# A nanobody against a topoisomerase zinc finger protein

The surface covered by this nanobody ran from a loop bearing tyrosine, proline and isoleucine, across strands with mixed charges, to a helix rich in charged residues. It belonged to a topoisomerase DNA-binding C4 zinc finger domain-containing protein from Eubacteriales.

Target sequence: MNEFIREGWQDCDNCGKEYLVRKVKYPITDSAHTINCPYCYAIVGKVPKGTDDYDLLTKEEMLRRQEDYNSRPECPECGKKMVIREGYSKFWGCSNFPTCNGSRKIQE

Starting nanobody: QVQLVESGGGLVQAGGSLRLSCAASGSTFYLIFMGWYRQAPGKQRELVAVIKRSGRTNYADSVEGRSTISSDNAKNTVYLQLSSLKPEDTAVYYCNAIEPEFGNPYDYIHYWGQGTQVTVSS

Predicted complex (target, then binder):
């Protein structure tokens, strides 16, 4: 019987530091495995066989991710954040591609 | 942002081997999965292999036993070793990296390289 993994901020039982758990999708079925504290690497949960997995973040990692996300341009078509894509040359493409085809030139 | 550059493709005889490389640059800290996909002419792009930040790997059935994905974290580089190559392995091979979207963990951002051609002659 696999232990239920709770999303959100939690304290590590081994080192006492607070980390964030986020559920993510894996592109293929993986076997059951463990997840570890991002600070001390102690086992903090078990993931059952399937396509669900988890991203475990320190506070510093979360702040860095928030800053990077906030620095990205918004899609002119739908308002979602954009990512670098490459066609004939590099450009900003909508993160909701192909549902949204918004694009921007990379400003040098 | 993350940029991916593949290398190592080429023309090879059936039964031969190739090692593909994918160098990642930019904000690679947030990547949770990297992997390889391939697309033959007239076919859909298909998963070949994937590696997690933890080092866990998974392979598509079509290449299991004939491929090995690995990473060199010091160089932010992921490798795909292909062996016992067959003409049906001919395709453009694309490096892929996945970043979870900040506000919605069920959505994620794909980064793709330009692709590298692998051609296996009989």
């Amino acid at each position: 019987m696999n232990e239920f993994i709770r999303e959100g901020w939690q304290d590590c039982d081994n080192c006492g530091k607070e980390y964030l758990v986020r559920k993510v999708k894996y592109p293929i079925t993986d076997s059951a495995h463990t997840i570890n504290c991002p600070y001390c690497y102690a086992i903090v949960g078990k993931v059952p066989k399937g396509t669900d997995d988890y991203d475990l973040l320190t506070k510093e990692e979360m702040l860095r991710r928030q800053e990077d996300y906030n620095s990205r341009p918004e899609c002119p078509e739908c308002g979602k954040k954009m990512v670098i894509r490459e066609g004939y040359s590099k450009f900003w493409g909508c993160s909701n591609f192909p549902t949204c085809n918004g694009s921007r030139k990379i400003q040098e | 942002q993350v940029q991916l550059v593949e290398s190592g493709g080429g023309l090879v005889q059936a039964g031969g081997s190739l090692r593909l490389s994918c160098a990642a640059s930019g904000s690679t800290f947030y990547l949770i999965f990297m992997g390889w996909y391939r697309q033959a002419p007239g076919k859909q792009r298909e998963l070949v292999a994937v590696i997690k930040r933890s080092g866990r790997t998974n392979y598509a059935d079509s290449v299991e036993g004939r491929s090995t994905i690995s990473s060199d974290n010091a160089k932010n580089t992921v490798y795909l070793q292909l062996s016992s190559l067959k003409p049906e392995d001919t395709a453009v091979y694309y490096c892929n990296a996945i970043e979870p979207e900040f506000g919605n963990p069920y959505d994620y951002i794909h980064y793709w390289g330009q692709g590298t051609q692998v051609t296996v002659s009989s």

All structures and binding changes were computed, not measured in the laboratory. Numbering is sequential along each chain and follows no antibody scheme. Each round mutated the baseline, the best binder so far.

## CDR3 and the central aromatic patch

Round 1 changed phenylalanine 102 to tyrosine in CDR3, where the ring rested against target Met62, Gln66 and Tyr69. The mutation neither helped nor hurt predicted binding and was set aside. Tyrosine kept those contacts and hydrogen-bonded to Gln66, a gain that perhaps only repaid the cost of taking its hydroxyl out of water.

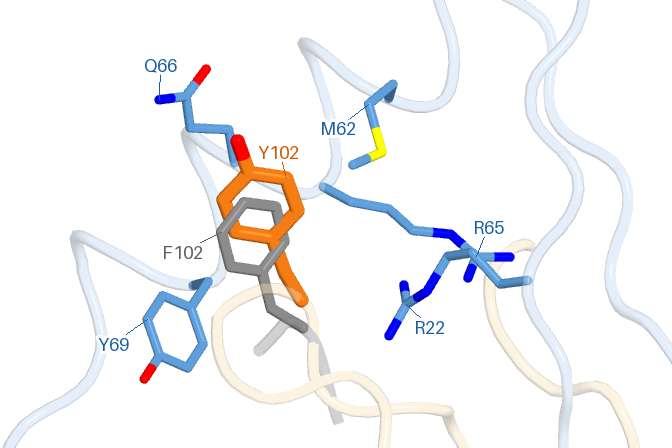
Phenylalanine 102 (gray) to tyrosine (orange), with target Met62, Gln66 and Tyr69 in blue. Dashes in these pictures mark polar contacts in a single prediction; some don't hold up in repeat predictions, and the text doesn't count them.

Round 2 changed glycine 103 to leucine, at a CDR3 position that grazed target Arg22. Predicted binding was worse than the baseline's, so glycine stayed. Leucine reached target Tyr69, but binder Ile32 and Phe33 lost target Val24, suggesting that the added bulk shifted the nanobody.

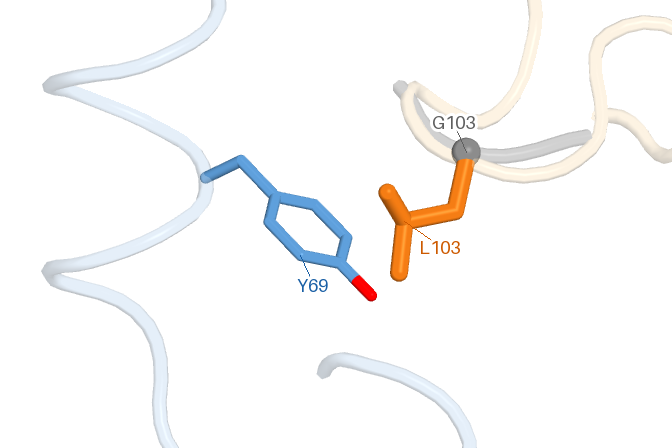
Glycine 103 to leucine, beside target Tyr69.

Round 3 changed tyrosine 106 to tryptophan, where CDR3 leaned on target Lys23. The binder was predicted to be neither tighter nor looser, and the baseline stood. The larger ring only brushed target Lys23 and Lys25, apparently finding nothing more to grip.

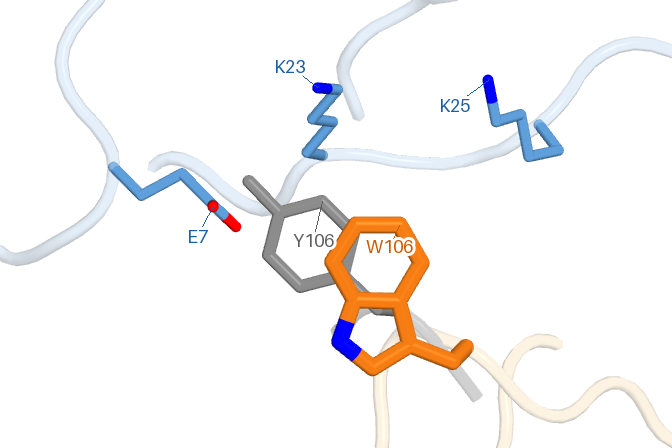
Tyrosine 106 to tryptophan, near target Lys23 and Lys25.

Round 4 changed valine 50 to leucine in CDR2, against target Tyr26. In the model, the variant bound as favorably as the baseline and was not retained. Leucine also reached target Pro27, so there seemed to be room for it, though little reward.

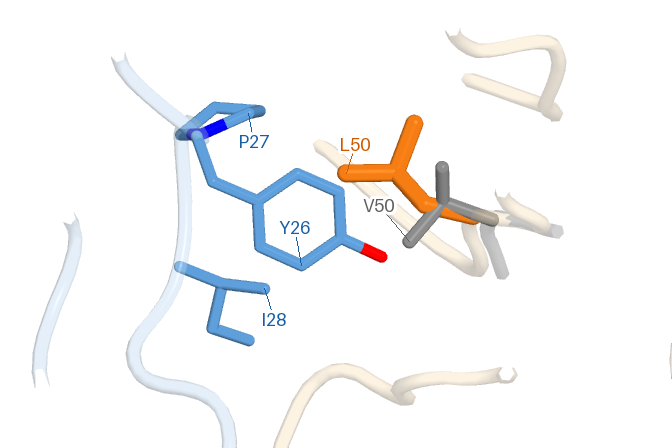
Valine 50 to leucine, with target Tyr26, Pro27 and Ile28.

Round 5 changed tyrosine 106 to phenylalanine, removing the hydroxyl from the ring beside target Lys23. The variant was expected to keep the baseline's affinity, and tyrosine remained. Contact with Lys23 faded, as it had with tryptophan, implying that it contributed little.

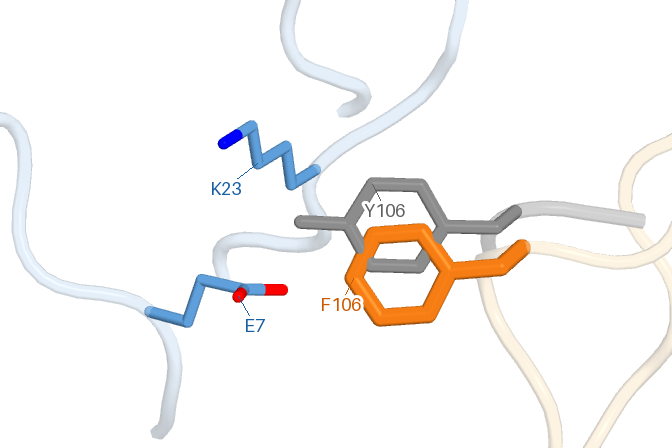
Tyrosine 106 to phenylalanine, near target Glu7 and Lys23.

## The CDR1 and CDR2 face

Round 6 changed arginine 56 to lysine in CDR2. Arginine formed a salt bridge with target Asp30, hydrogen-bonded to Ser31 and lay against His33. The exchange left computed binding about the same and was not adopted. Lysine lost His33 but preserved the bridge and hydrogen bond, which probably mattered more.

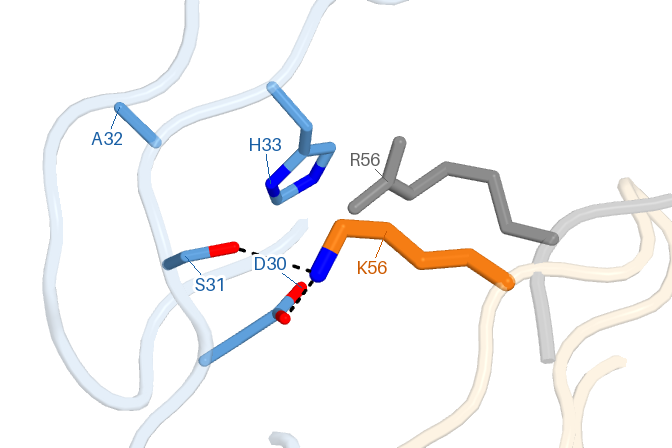
Arginine 56 to lysine, with target Asp30, Ser31 and His33.

Round 7 changed tyrosine 30 to serine in CDR1 and tyrosine 59 to glutamate in CDR2. Tyr30 lay against target Arg64, Arg65 and Asp68, hydrogen-bonding to the arginines' backbone, while Tyr59 grazed target Ile28. Predicted binding was better than the baseline's, and both mutations were carried forward. The new side chains hardly touched the target, but the backbone of binder Phe29 gained a hydrogen bond to target Arg65. Serine may have let CDR1 settle against the helix, although neither mutation was tested alone.

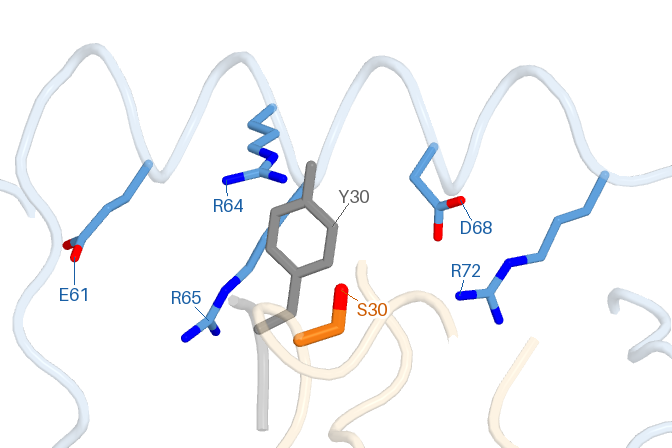
Tyrosine 30 to serine, with target Arg64, Arg65 and Asp68.

Round 8 changed phenylalanine 33 to tyrosine, where CDR1 covered target Val24, Tyr26 and Pro27. The model indicated a tighter binder, which became the baseline. The ring kept Tyr26 and Pro27, left Val24 and hydrogen-bonded to target Asp53. A carboxylate is a strong acceptor, which likely made this hydroxyl worthwhile.

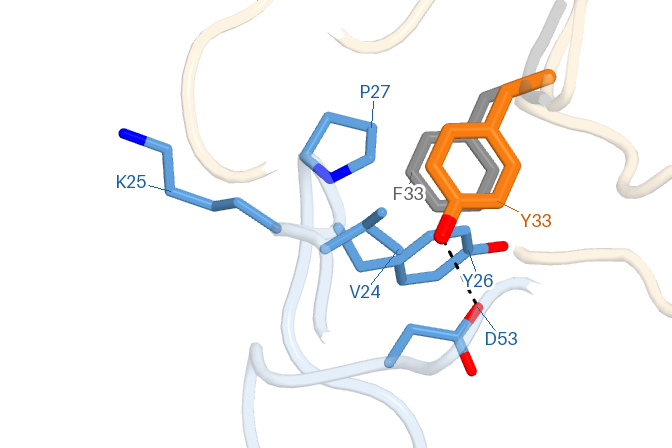
Phenylalanine 33 to tyrosine, with target Tyr26, Pro27 and Asp53.

Round 9 changed asparagine 58 to aspartate in CDR2. Asparagine hydrogen-bonded to target Tyr26 and Asp30 and touched Ile28. The modelled variant bound far less favorably and was discarded. Only a glancing contact with Ile28 survived at this position, and binder Phe29 lost packing against the helix. Replacing a hydrogen-bond donor with a negative charge probably repelled target Asp30.

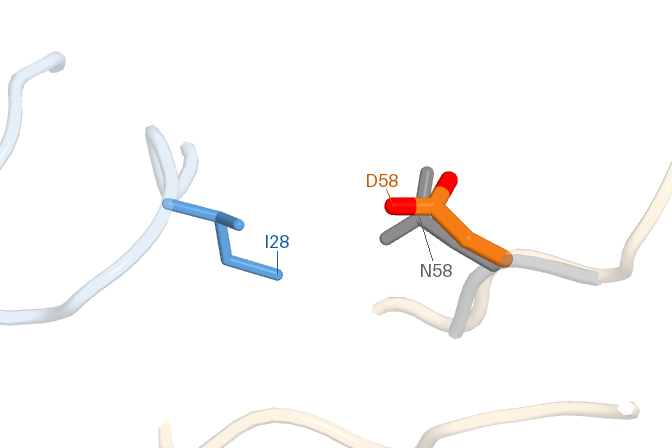
Asparagine 58 to aspartate near target Ile28, with the old binder laid onto the new pose.

Round 10 changed arginine 53 to glycine, removing a CDR2 positive charge close to target Arg65. Expected affinity matched that of the baseline, which stayed. Glycine made no lasting contact, and any relief from repulsion may have been offset by greater loop flexibility.

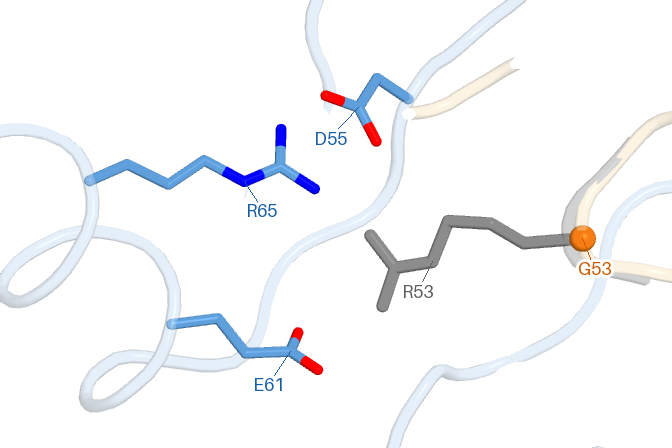
Arginine 53 to glycine, with target Asp55, Glu61 and Arg65.

Round 11 changed serine 30 to proline and arginine 56 to tyrosine. Serine touched target Arg65, while arginine engaged target Asp30, Ser31 and His33. The pair greatly hurt predicted binding and was dropped. Proline only grazed target Glu61, tyrosine met Asp30 and Ser31 without the salt bridge or hydrogen bonds, and binder Tyr33 lost target Asp53. The lost charge, proline's rigid backbone or both could have been responsible.

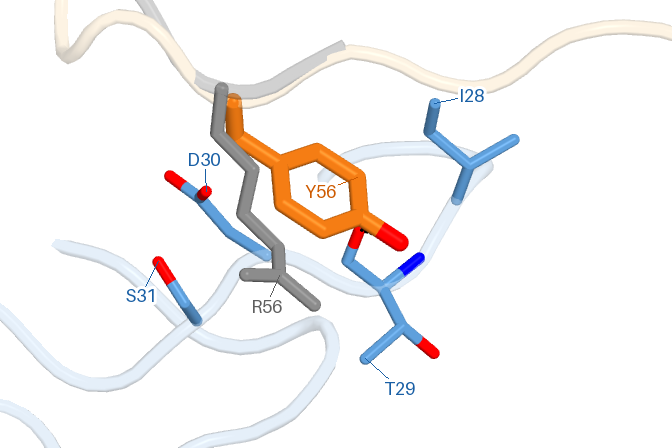
Arginine 56 to tyrosine near target Asp30 and Ser31, with the old binder laid onto the new pose.

## Along the target's strand and helix

Round 12 changed glycine 103 to histidine, where CDR3 skimmed target Arg22 and Tyr69. Computed binding was on par with the baseline's, so glycine remained. Histidine gained contact with Tyr69 as binder Glu101 lost it, possibly an even trade. Leucine had also reached Tyr69, so that contact did not explain their different outcomes.

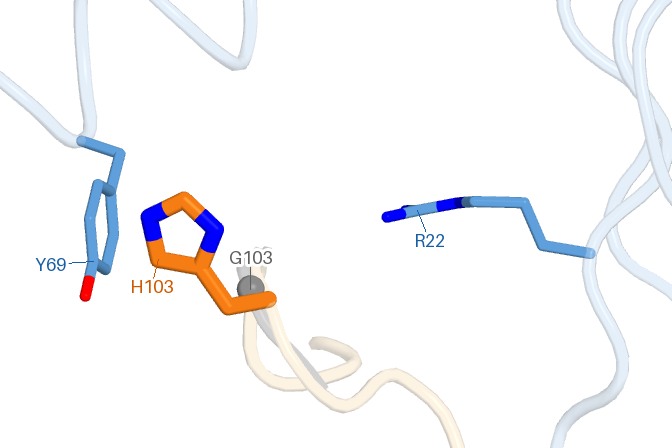
Glycine 103 to histidine, with target Arg22 and Tyr69.

Round 13 changed glutamate 101 to glycine, removing a CDR3 side chain that touched and hydrogen-bonded to target Tyr69. The binder was predicted to be tighter and became the baseline. Glycine's backbone hydrogen-bonded to target Arg22, and binder Phe102 gained target Met62 while losing its own backbone bond to Arg22. Glycine's freedom plausibly let the loop seat itself better.

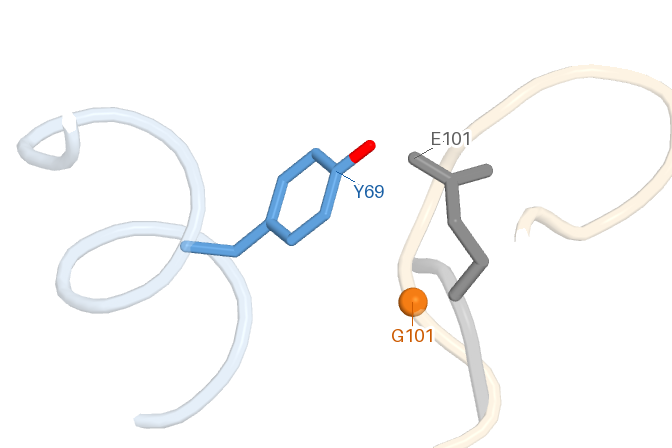
Glutamate 101 to glycine, beside target Tyr69.

Round 14 changed tyrosine 106 to serine. By now the ring lay against target Arg22 and Val24, with a hydrogen bond to Arg22. In the model, the variant bound less favorably and was rejected. Serine merely brushed target Lys23. Since other rings had been tolerated, albeit on an earlier baseline, aromatic bulk seemed useful here.

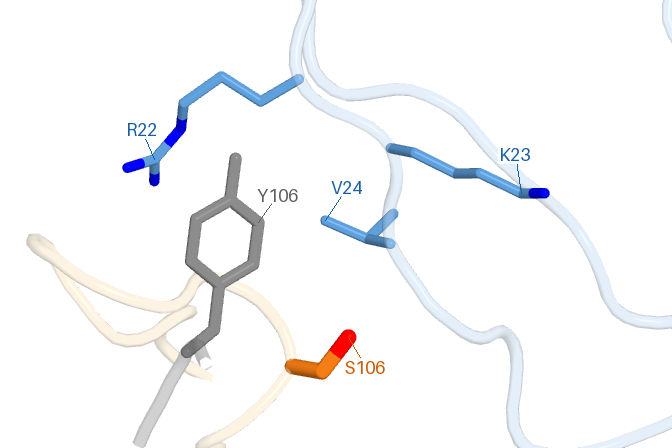
Tyrosine 106 to serine, with target Arg22, Lys23 and Val24.

Round 15 changed serine 30 to leucine, where CDR1 met target Arg65. The variant was expected to lose affinity, so serine stayed. Leucine contacted target Asp68 instead, and binder Phe29 lost its backbone bond to Arg65. That bond had also been absent with tyrosine, suggesting that large side chains here held the loop away.

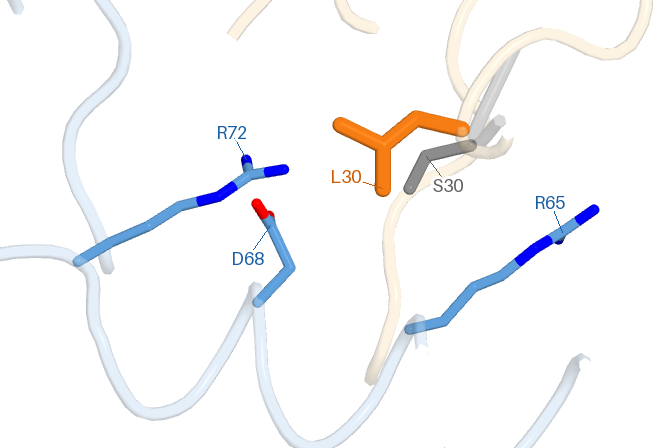
Serine 30 to leucine, with target Arg65, Asp68 and Arg72.

## The aromatic patch and charged contacts

Round 16 changed valine 50 to glutamine and, in CDR3, glutamate 99 to arginine. Valine covered target Tyr26 and Pro27, while glutamate formed a salt bridge with target Arg72 near Asp68. Together the mutations severely hurt predicted binding and were discarded. No reliable pose emerged, so new contacts could not be read. A polar amide on the hydrophobic patch and a positive charge facing Arg72 were both plausible causes.

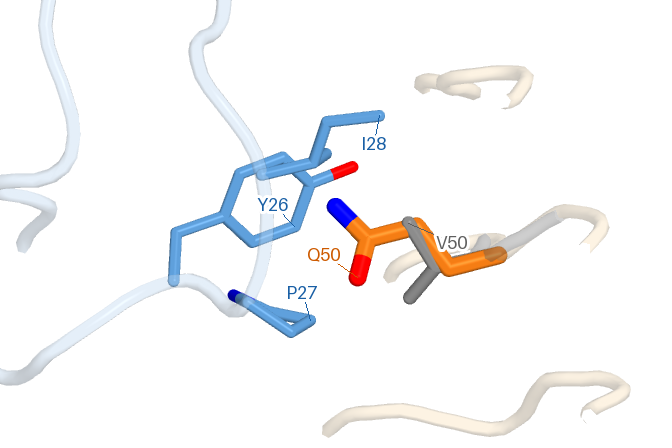
Valine 50 to glutamine near target Tyr26 and Pro27, with the variant laid onto the earlier design's pose.

Round 17 changed tyrosine 33 to arginine, replacing the ring that covered target Tyr26 and Pro27 and hydrogen-bonded to Asp53. Predicted binding was far worse than the baseline's, and tyrosine was kept. Arginine still touched Tyr26 and Pro27, but bonded to the backbone of target Lys25 instead of pairing with Asp53. The site apparently depended on a rigid ring more than on complementary charge.

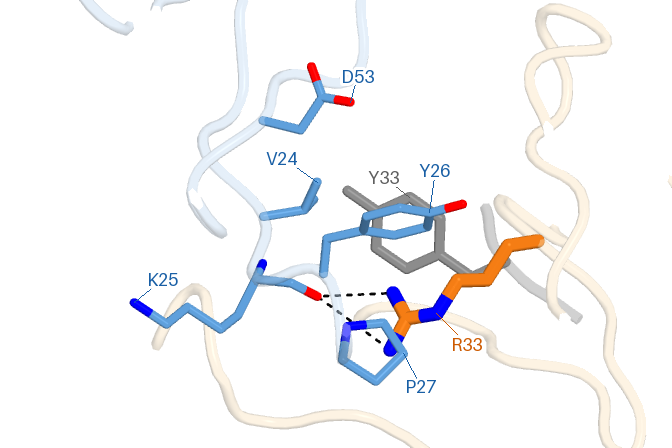
Tyrosine 33 to arginine, with target Lys25, Tyr26, Pro27 and Asp53.

## The interface as a whole

The best design came from round 13 and was predicted to bind far better than the starting nanobody, with a confidently modelled interface. It combined tyrosine 30 to serine, phenylalanine 33 to tyrosine, tyrosine 59 to glutamate and glutamate 101 to glycine.

Final nanobody: QVQLVESGGGLVQAGGSLRLSCAASGSTFSLIYMGWYRQAPGKQRELVAVIKRSGRTNEADSVEGRSTISSDNAKNTVYLQLSSLKPEDTAVYYCNAIEPGFGNPYDYIHYWGQGTQVTVSS

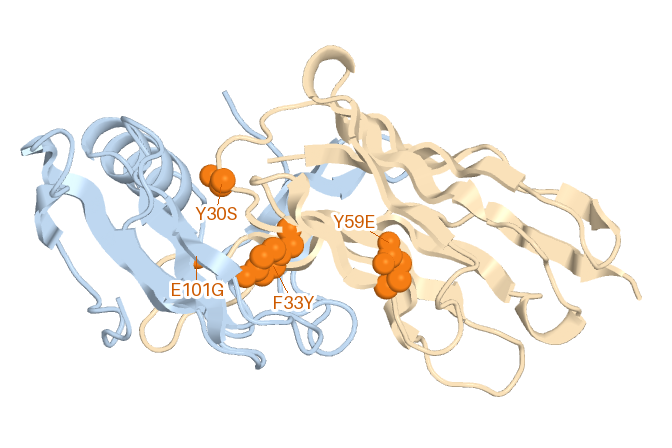
The final complex, with the target pale blue, the binder pale orange and the mutated side chains as orange spheres.

The predictions favored covering target Tyr26 and Pro27 with valine or leucine at binder position 50 and a tyrosine at 33 that also reached target Asp53. Around target Asp30, they favored donors and positive charges on the binder: Asn58, arginine or lysine at 56, and probably Lys52, which was never varied.

Along the strand and helix, the preferred binder had a small residue at 30, glycine at 101 and aromatic rings at 102 and 106, and it retained Glu99 opposite target Arg72. The clearest binder residues to avoid were aspartate at 58 and arginine at 33, followed by leucine at 30 or 103 and serine at 106. Pro30 with Tyr56, and Gln50 with Arg99, were strongly disfavored as pairs, though their separate effects remained unknown.